# Nanobody substitutions against a Perkinsus olseni EF-hand domain-containing protein

The target is an EF-hand domain-containing protein from Perkinsus olseni, possibly a single domain of it.

Target sequence: MVQPSAAASKTDQPAAPPGPRKVTSVELEGLRRVFDWIDTKKDGVLDFEEVLSAFYRVGYRPSKADVEQYIWEVDDDLDGTVSWDELLVMYQRCILDKTGLEPRGLFTLIEFLL

Starting nanobody, numbered sequentially: EVQLQASGGGLVQAGGSLRLSCAASRSISSLNIYGWYRQAPGKQRELVASIIKNILLSYPDSVKGRFAISRDNAENTVYLQMNSLKPEDTAVYYCNTNDLDEGEFWGQGTQVTVSS

Co-folded model of the target and the binder:
């Protein structure tokens, strides 16, 4: 567990037990919808062209280098695409991140579309 | 409907700075997207800055390192800080915003003139 999510509120001061926050079923449905919306080729991965087009469709105008960086930030196997599993790992890293240090490139697009 | 008002242009010497402002007529959520564009006489309009959610910022190479887009945390105003200005930056500057449901909205332009 990289960054357990803590919830400490209803009692005196024992801290809520730390544990990883899990992606809910509602979030999974939204993430699937957004993934499919970006995956216009319907090949099960998000490539450079699809990510660039998705940003353009929402009105943001990244450079080529920006989009390459956003993909690289989440592309664990370095194949130049983002799989469903990589998107889920990225999403969980960002929602657990208390430091603000996780890259938010693709996450920002995904969250905007949820 | 969103109305945009761009201001802050003027005449400045090369090497100088200007700060442009773009005010929106209503509060725009943190999910909105803004851009600054410019158009010089006889040229096509070009992007100079783009921002989403105060998190992602993008600039073309021609202005990177010299221009900075930002938003007020109250979210009614977006800014363009222009430093190290060059005569090539002379143009009418426009701001826009995009809403997924209502489409694209543009502000009136503001003239920036950089003398050598």
């Amino acid at each position: 567990m990289v960054q357990p999510s803590a919830a400490a509120s209803k009692t005196d001061q024992p801290a809520a037990p730390p544990g990883p926050r899990k992606v809910t079923s509602v979030e999974l449905e939204g993430l699937r919808r957004v993934f499919d919306w970006i995956d216009t080729k319907k090949d099960g991965v998000l490539d450079f062209e699809e990510v660039l087009s998705a940003f353009y469709r929402v009105g943001y105008r990244p450079s080529k280098a920006d989009v390459e960086q956003y993909i690289w930030e989440v592309d664990d196997d370095l194949d130049g695409t983002v799989s469903w599993d990589e998107l889920l790992v990225m999403y969980q890293r960002c929602i657990l991140d208390k430091t603000g240090l996780e890259p938010r490139g693709l996450f920002t697009l995904i969250e905007f579309l949820l | 409907e969103v109305q945009l008002q761009a201001s802050g242009g003027g005449l400045v010497q090369a090497g100088g700075s200007l700060r442009l402002s773009c005010a929106a007529s209503r509060s725009i959520s943190s999910l909105n997207i803004y851009g600054w564009y410019r158009q010089a006489p006889g040229k096509q309009r070009e992007l100079v800055a783009s921002i989403i959610k105060n998190i992602l910022l993008s600039y073309p190479d021609s202005v990177k390192g010299r221009f900075a887009i930002s938003r007020d945390n109250a979210e009614n105003t977006v800014y363009l800080q222009m430093n190290s200005l060059k005569p090539e930056d002379t143009a009418v500057y426009y701001c826009n915003t995009n809403d997924l449901d209502e489409g694209e909205f543009w502000g009136q332009g503001t003239q920036v003139t950089v003398s050598s």

All structures and binding effects here are computed, not measured, and may be mistaken.

## I to V at position 52, L to Y at 56, L to F at 100

How does resizing these hydrophobic side chains affect the binder?

Prediction: The variant is expected to reduce affinity greatly, and it has no reliable pose. In the parent sequence, CDR2 residues I52 and L56 both contact target Y60 and T108, while L100 in CDR3 touches target V58 and F112. Any of the substitutions could upset this fit.

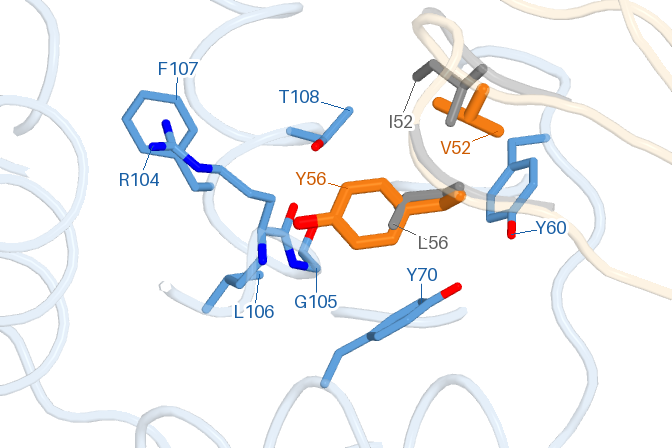
Substitutions at 52 and 56 on the parent pose near target Y60 and T108, with old side chains gray, new ones orange and target residues blue. Here and below, any dashes link polar atoms that lie close in one sampled model; the discussion ignores those that don't recur across predictions.

## S to M at position 50, I to V at 52

What follows from these two CDR2 substitutions?

Prediction: This is a far poorer predicted binder, with no dependable placement. Binder S50 hydrogen-bonds to the backbone of target R61. Methionine lacks that hydroxyl, and valine at 52 has less reach, so both may contribute.

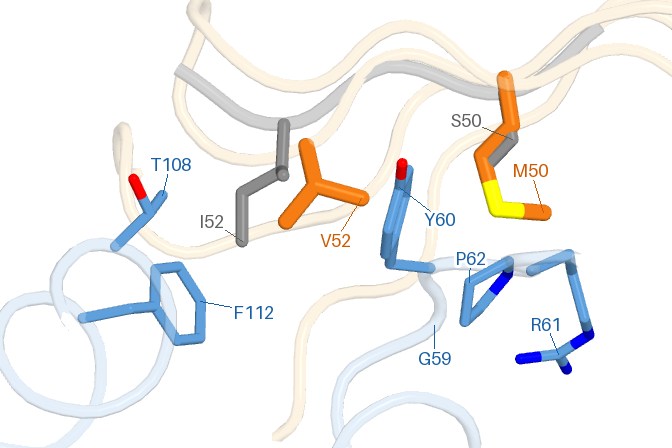
Substitutions at 50 and 52 on the parent pose near target Y60 and R61.

## I to V at positions 33 and 51, L to I at 56

Are conservative substitutions tolerated here?

Prediction: The variant underperforms badly in silico, and its pose is uncertain. Binder I33 in CDR1 lies against target V58, G59, Y60 and F112, whereas I51 only grazes Y60. Isoleucine branches closer to the backbone than leucine and may fit poorly at 56.

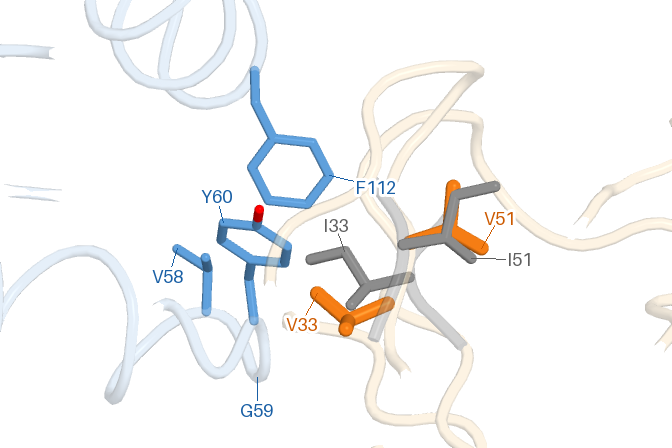
Substitutions at 33 and 51 on the parent pose near target V58 and Y60.

## L to I at position 31, I to R at 52, L to Y at 100

What happens when all three CDRs change?

Prediction: Expected affinity falls sharply, and no convincing complex forms. All three original residues touch target F112. Arginine may be the main problem, since it brings charge to a largely hydrophobic patch.

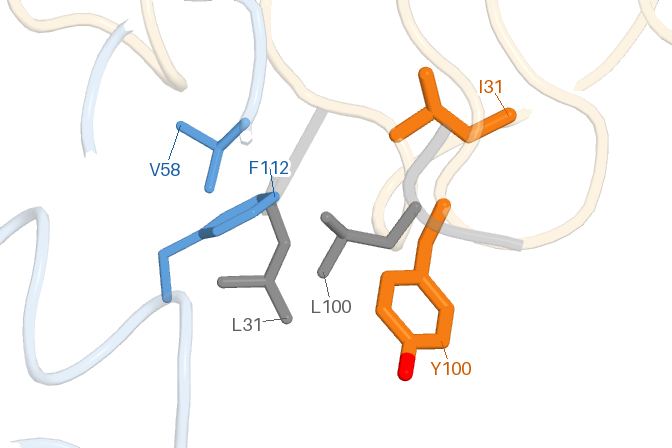
Substitutions at 31 and 100 on the parent pose near target V58 and F112.

## I to L at position 52, K to R at 53, L to M at 57

How do these like-for-like CDR2 substitutions fare?

Prediction: The variant outperforms in silico and becomes the parent sequence. Binder L52 keeps target Y60, T108 and F112 and also reaches F55. R53 retains the salt bridge to target E111 and adds contact with F112, although binder L100 loses its own. M57 preserves a backbone hydrogen bond to target Y60. Fuller packing by CDR2 plausibly explains the gain, but no substitution is isolated.

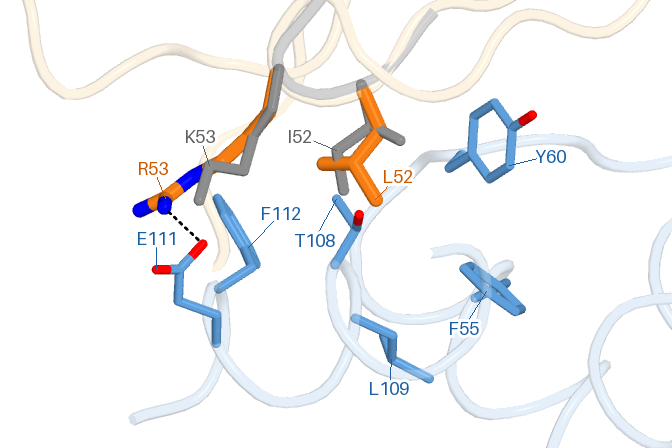
Substitutions at 52 and 53 beside target F55, E111 and F112.

## L to H at position 52, R to K at 53

Can histidine and lysine serve here?

Prediction: Modelled binding is much weaker, with no trustworthy pose. Lysine at 53 already paired with target E111 in the starting design, so suspicion falls on the polar histidine facing the target's aromatic rings.

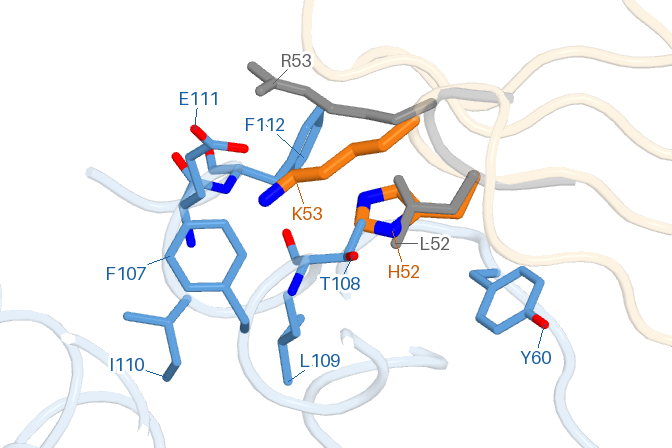
Substitutions at 52 and 53 on the parent pose near target E111 and F112.

## L to T at position 52, L to F at 56

What if one leucine shrinks and another grows?

Prediction: A much poorer predicted binder results, without a settled pose. Threonine offers less hydrophobic surface at 52. Phenylalanine may crowd the space that binder L56 occupies among target F55, Y60, Y70, G105 and T108.

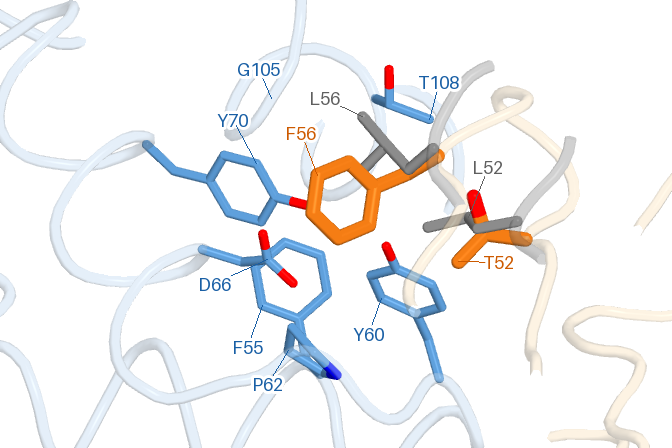
Substitutions at 52 and 56 on the parent pose near target F55, Y60 and Y70.

## I to H at position 33, I to L at 55

How does the binder respond to this pair?

Prediction: It underperforms by a wide margin in silico. Binder H33 gains a hydrogen bond to the backbone of target G59 but loses V58, Y60 and F112. L55 in CDR2 still touches target T108, so the lost packing at 33 is the likelier cause.

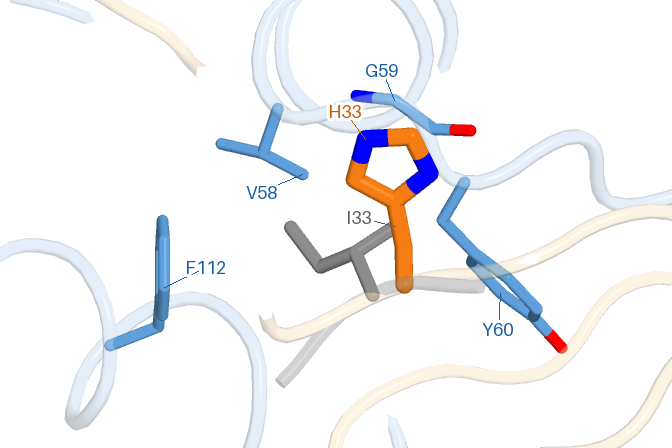
Histidine at 33 near target V58, G59, Y60 and F112.

## L to F at position 52, L to V at 56, N to Y at 98

What comes of two new rings and a shorter side chain?

Prediction: The combination is expected to reduce affinity severely, and placement is uncertain. Rings may be too bulky at 52 or at CDR3 position 98, which sits against target G59. Valine may underfill the site at 56.

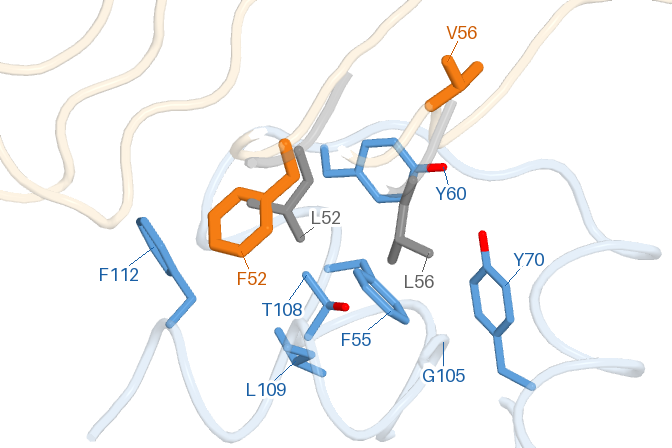
Substitutions at 52 and 56 on the parent pose near target F55 and Y60.

## I to P at position 51, L to F at 56

How do proline and phenylalanine suit CDR2?

Prediction: The variant does far worse in silico and yields no reliable complex. Binder I51 hardly meets the target, but proline could distort the backbone leading into L52. Phenylalanine again replaces the closely surrounded L56.

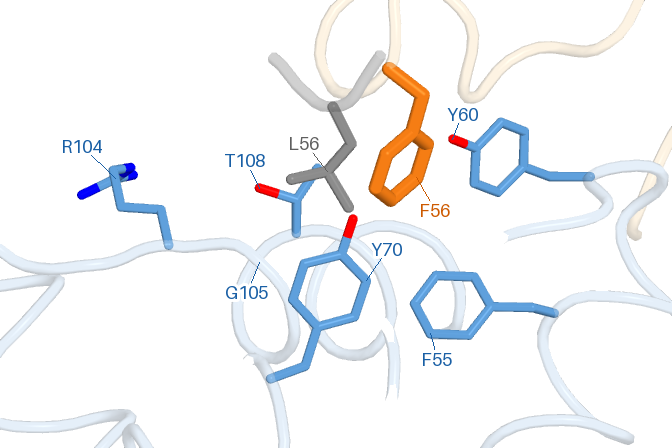
Phenylalanine at 56 near target F55, Y60 and Y70.

## I to V at position 33, S to V at 50, R to N at 53

What do two valines and an asparagine do?

Prediction: They make a far poorer predicted binder. V33 keeps the same target partners, but V50 loses the hydrogen bond to the backbone of target R61. The short, neutral N53 gives up target E111 and F112, and binder S58 loses its bond to the backbone of target S63. These polar losses probably matter most.

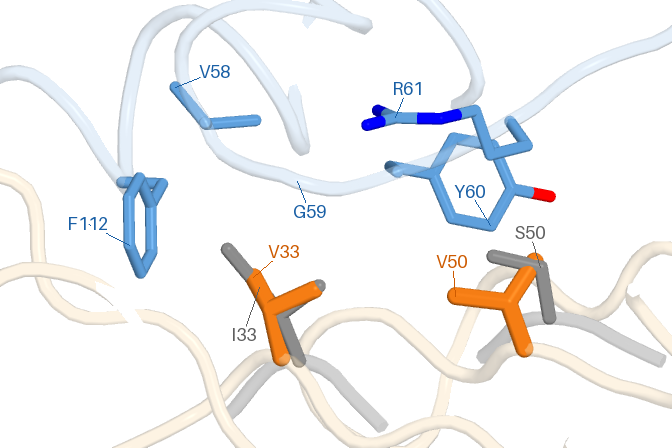
Valines at 33 and 50 near target G59, Y60 and R61.

## I to L at position 33, L to W at 52

What is the effect of leucine paired with tryptophan?

Prediction: Computed affinity drops steeply. Binder W52 adds target V58 and L109, and R53 gains a hydrogen bond to the backbone of target T108. However, L33 retains only target Y60, S50 loses Y60 and its bond to R61, and framework L47 leaves R61. The large ring may lift the neighbouring binder surface away.

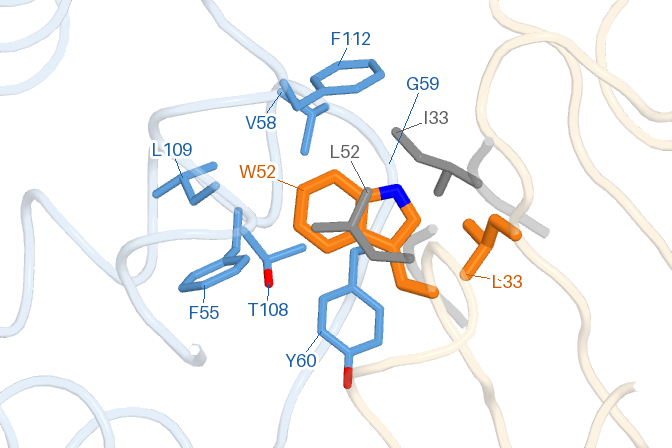
Substitutions at 33 and 52 near target F55, V58, Y60 and F112.

## R to K at position 53, L to Q at 56

How does this CDR2 pair compare with the parent sequence?

Prediction: It underperforms heavily in silico, with no credible pose. Lysine keeps the charge that complements target E111, so the stronger suspect is glutamine's polar amide in the hydrophobic site at 56.

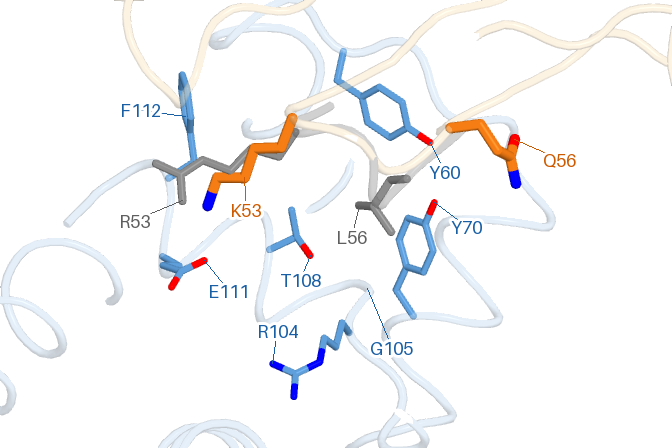
Substitutions at 53 and 56 on the parent pose near target Y60 and E111.

## I to L at position 33, L to D at 52

What happens with leucine and aspartate?

Prediction: The variant is expected to reduce affinity markedly, and it docks differently. Binder L33 now touches target W37 and R57, and D52 also meets R57. Burying a negative charge in the original aromatic patch is probably too costly.

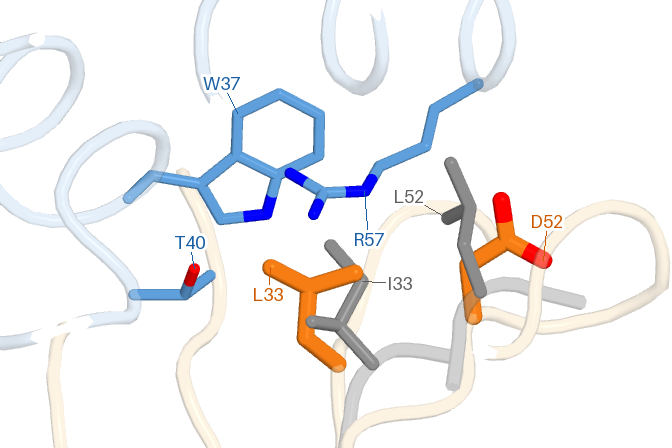
Substitutions at 33 and 52 near target W37 and R57, with the old binder laid onto the new pose.

## R to H at position 53, I to N at 55, M to Y at 57

How does CDR2 handle these three substitutions?

Prediction: Predicted binding is far weaker, and the pose is unresolved. Histidine is mostly uncharged and would struggle to replace the salt bridge to target E111, while asparagine removes hydrophobic surface beside target T108. Tyrosine's part is unclear.

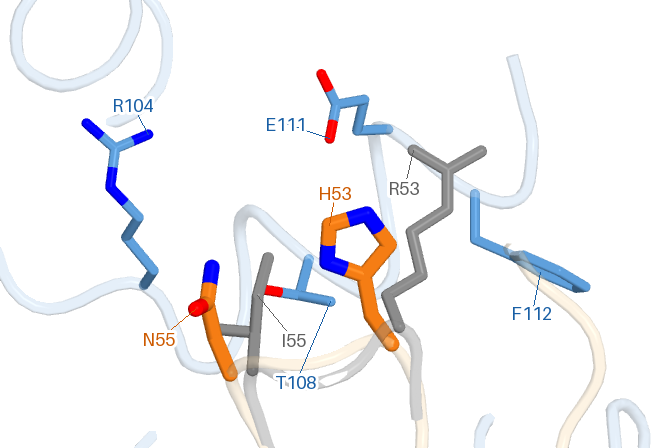
Substitutions at 53 and 55 on the parent pose near target T108 and E111.

## N to M at position 32, L to Y at 56, N to L at 98

What follows when two asparagines turn hydrophobic and a leucine turns aromatic?

Prediction: This is a much poorer predicted binder, lacking a clear pose. Binder N32 in CDR1 only brushes target F112, and N98 touches G59. Tyrosine may overfill the site at 56, though the other substitutions could contribute.

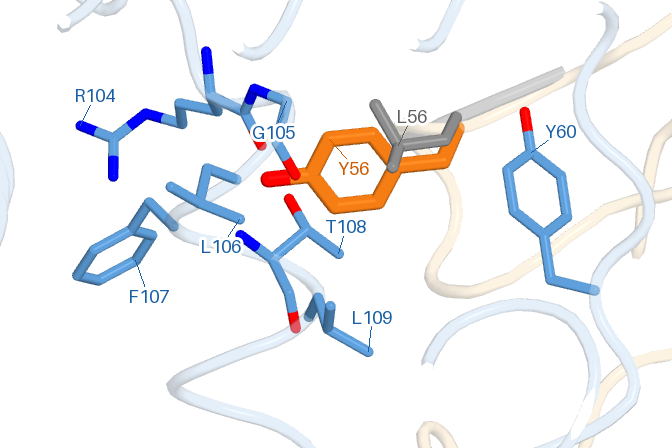
Tyrosine at 56 on the parent pose near target Y60, G105 and T108.

## I to L at position 28, I to V at 33

What do these small CDR1 substitutions do?

Prediction: The pair is expected to enhance affinity and becomes the parent sequence. Binder position 28 has no consistent target contact before or after, and V33 keeps target V58, G59, Y60 and F112. The contacts do not explain the gain, but it suggests that the earlier valine-33 variants suffered from their other substitutions.

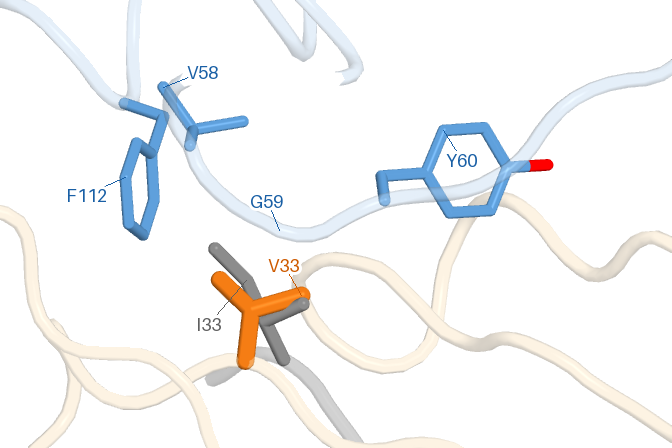
Valine at 33 beside target V58, G59, Y60 and F112.

## S to K at position 58, N to S at 98

How do lysine and serine fare here?

Prediction: The variant strongly underperforms in silico, with no dependable pose. Binder S58 hydrogen-bonds to target D66 and the backbones of R61 and S63. Lysine complements D66 in charge but is probably too long for this network. Serine at 98 may also loosen contact with target G59.

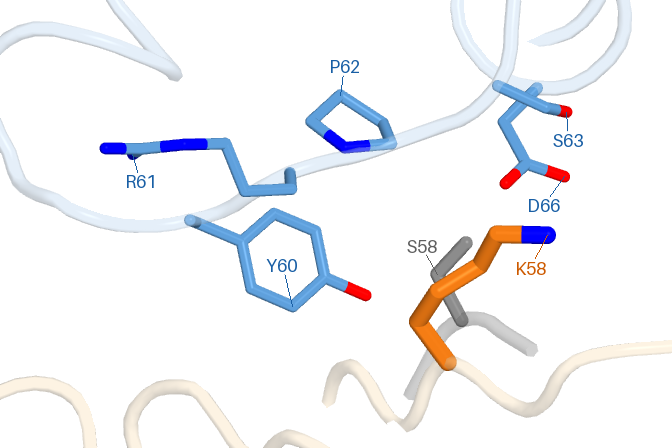
Lysine at 58 near target R61, S63 and D66.

## What the predictions favor

The best design outperforms the start in silico and has a confidently modelled interface. It carries L28, V33, L52, R53 and M57.

Final sequence: EVQLQASGGGLVQAGGSLRLSCAASRSLSSLNVYGWYRQAPGKQRELVASILRNILMSYPDSVKGRFAISRDNAENTVYLQMNSLKPEDTAVYYCNTNDLDEGEFWGQGTQVTVSS

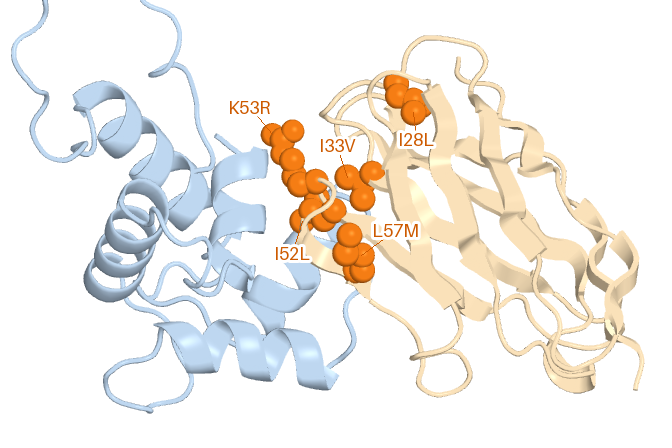
The final complex, with the target pale blue, the binder pale orange and side chains that differ from the start as orange spheres.

The predictions favor aliphatic side chains around target F55, Y60 and F112: valine or isoleucine at binder position 33, leucine or isoleucine at 52, and leucine at 56. Binder L31, I55 and L100 add hydrophobic contacts at the edges. Position 53 suits a long, positive side chain facing target E111, while small serines at 50 and 58 hydrogen-bond to the target's R61–S63 loop and, from 58, to D66.

The predictions argue against rings, charges or polar groups at 52, any tested replacement of L56, and loss of either serine or the charge at 53. Every variant combines substitutions, so these preferences remain inferences.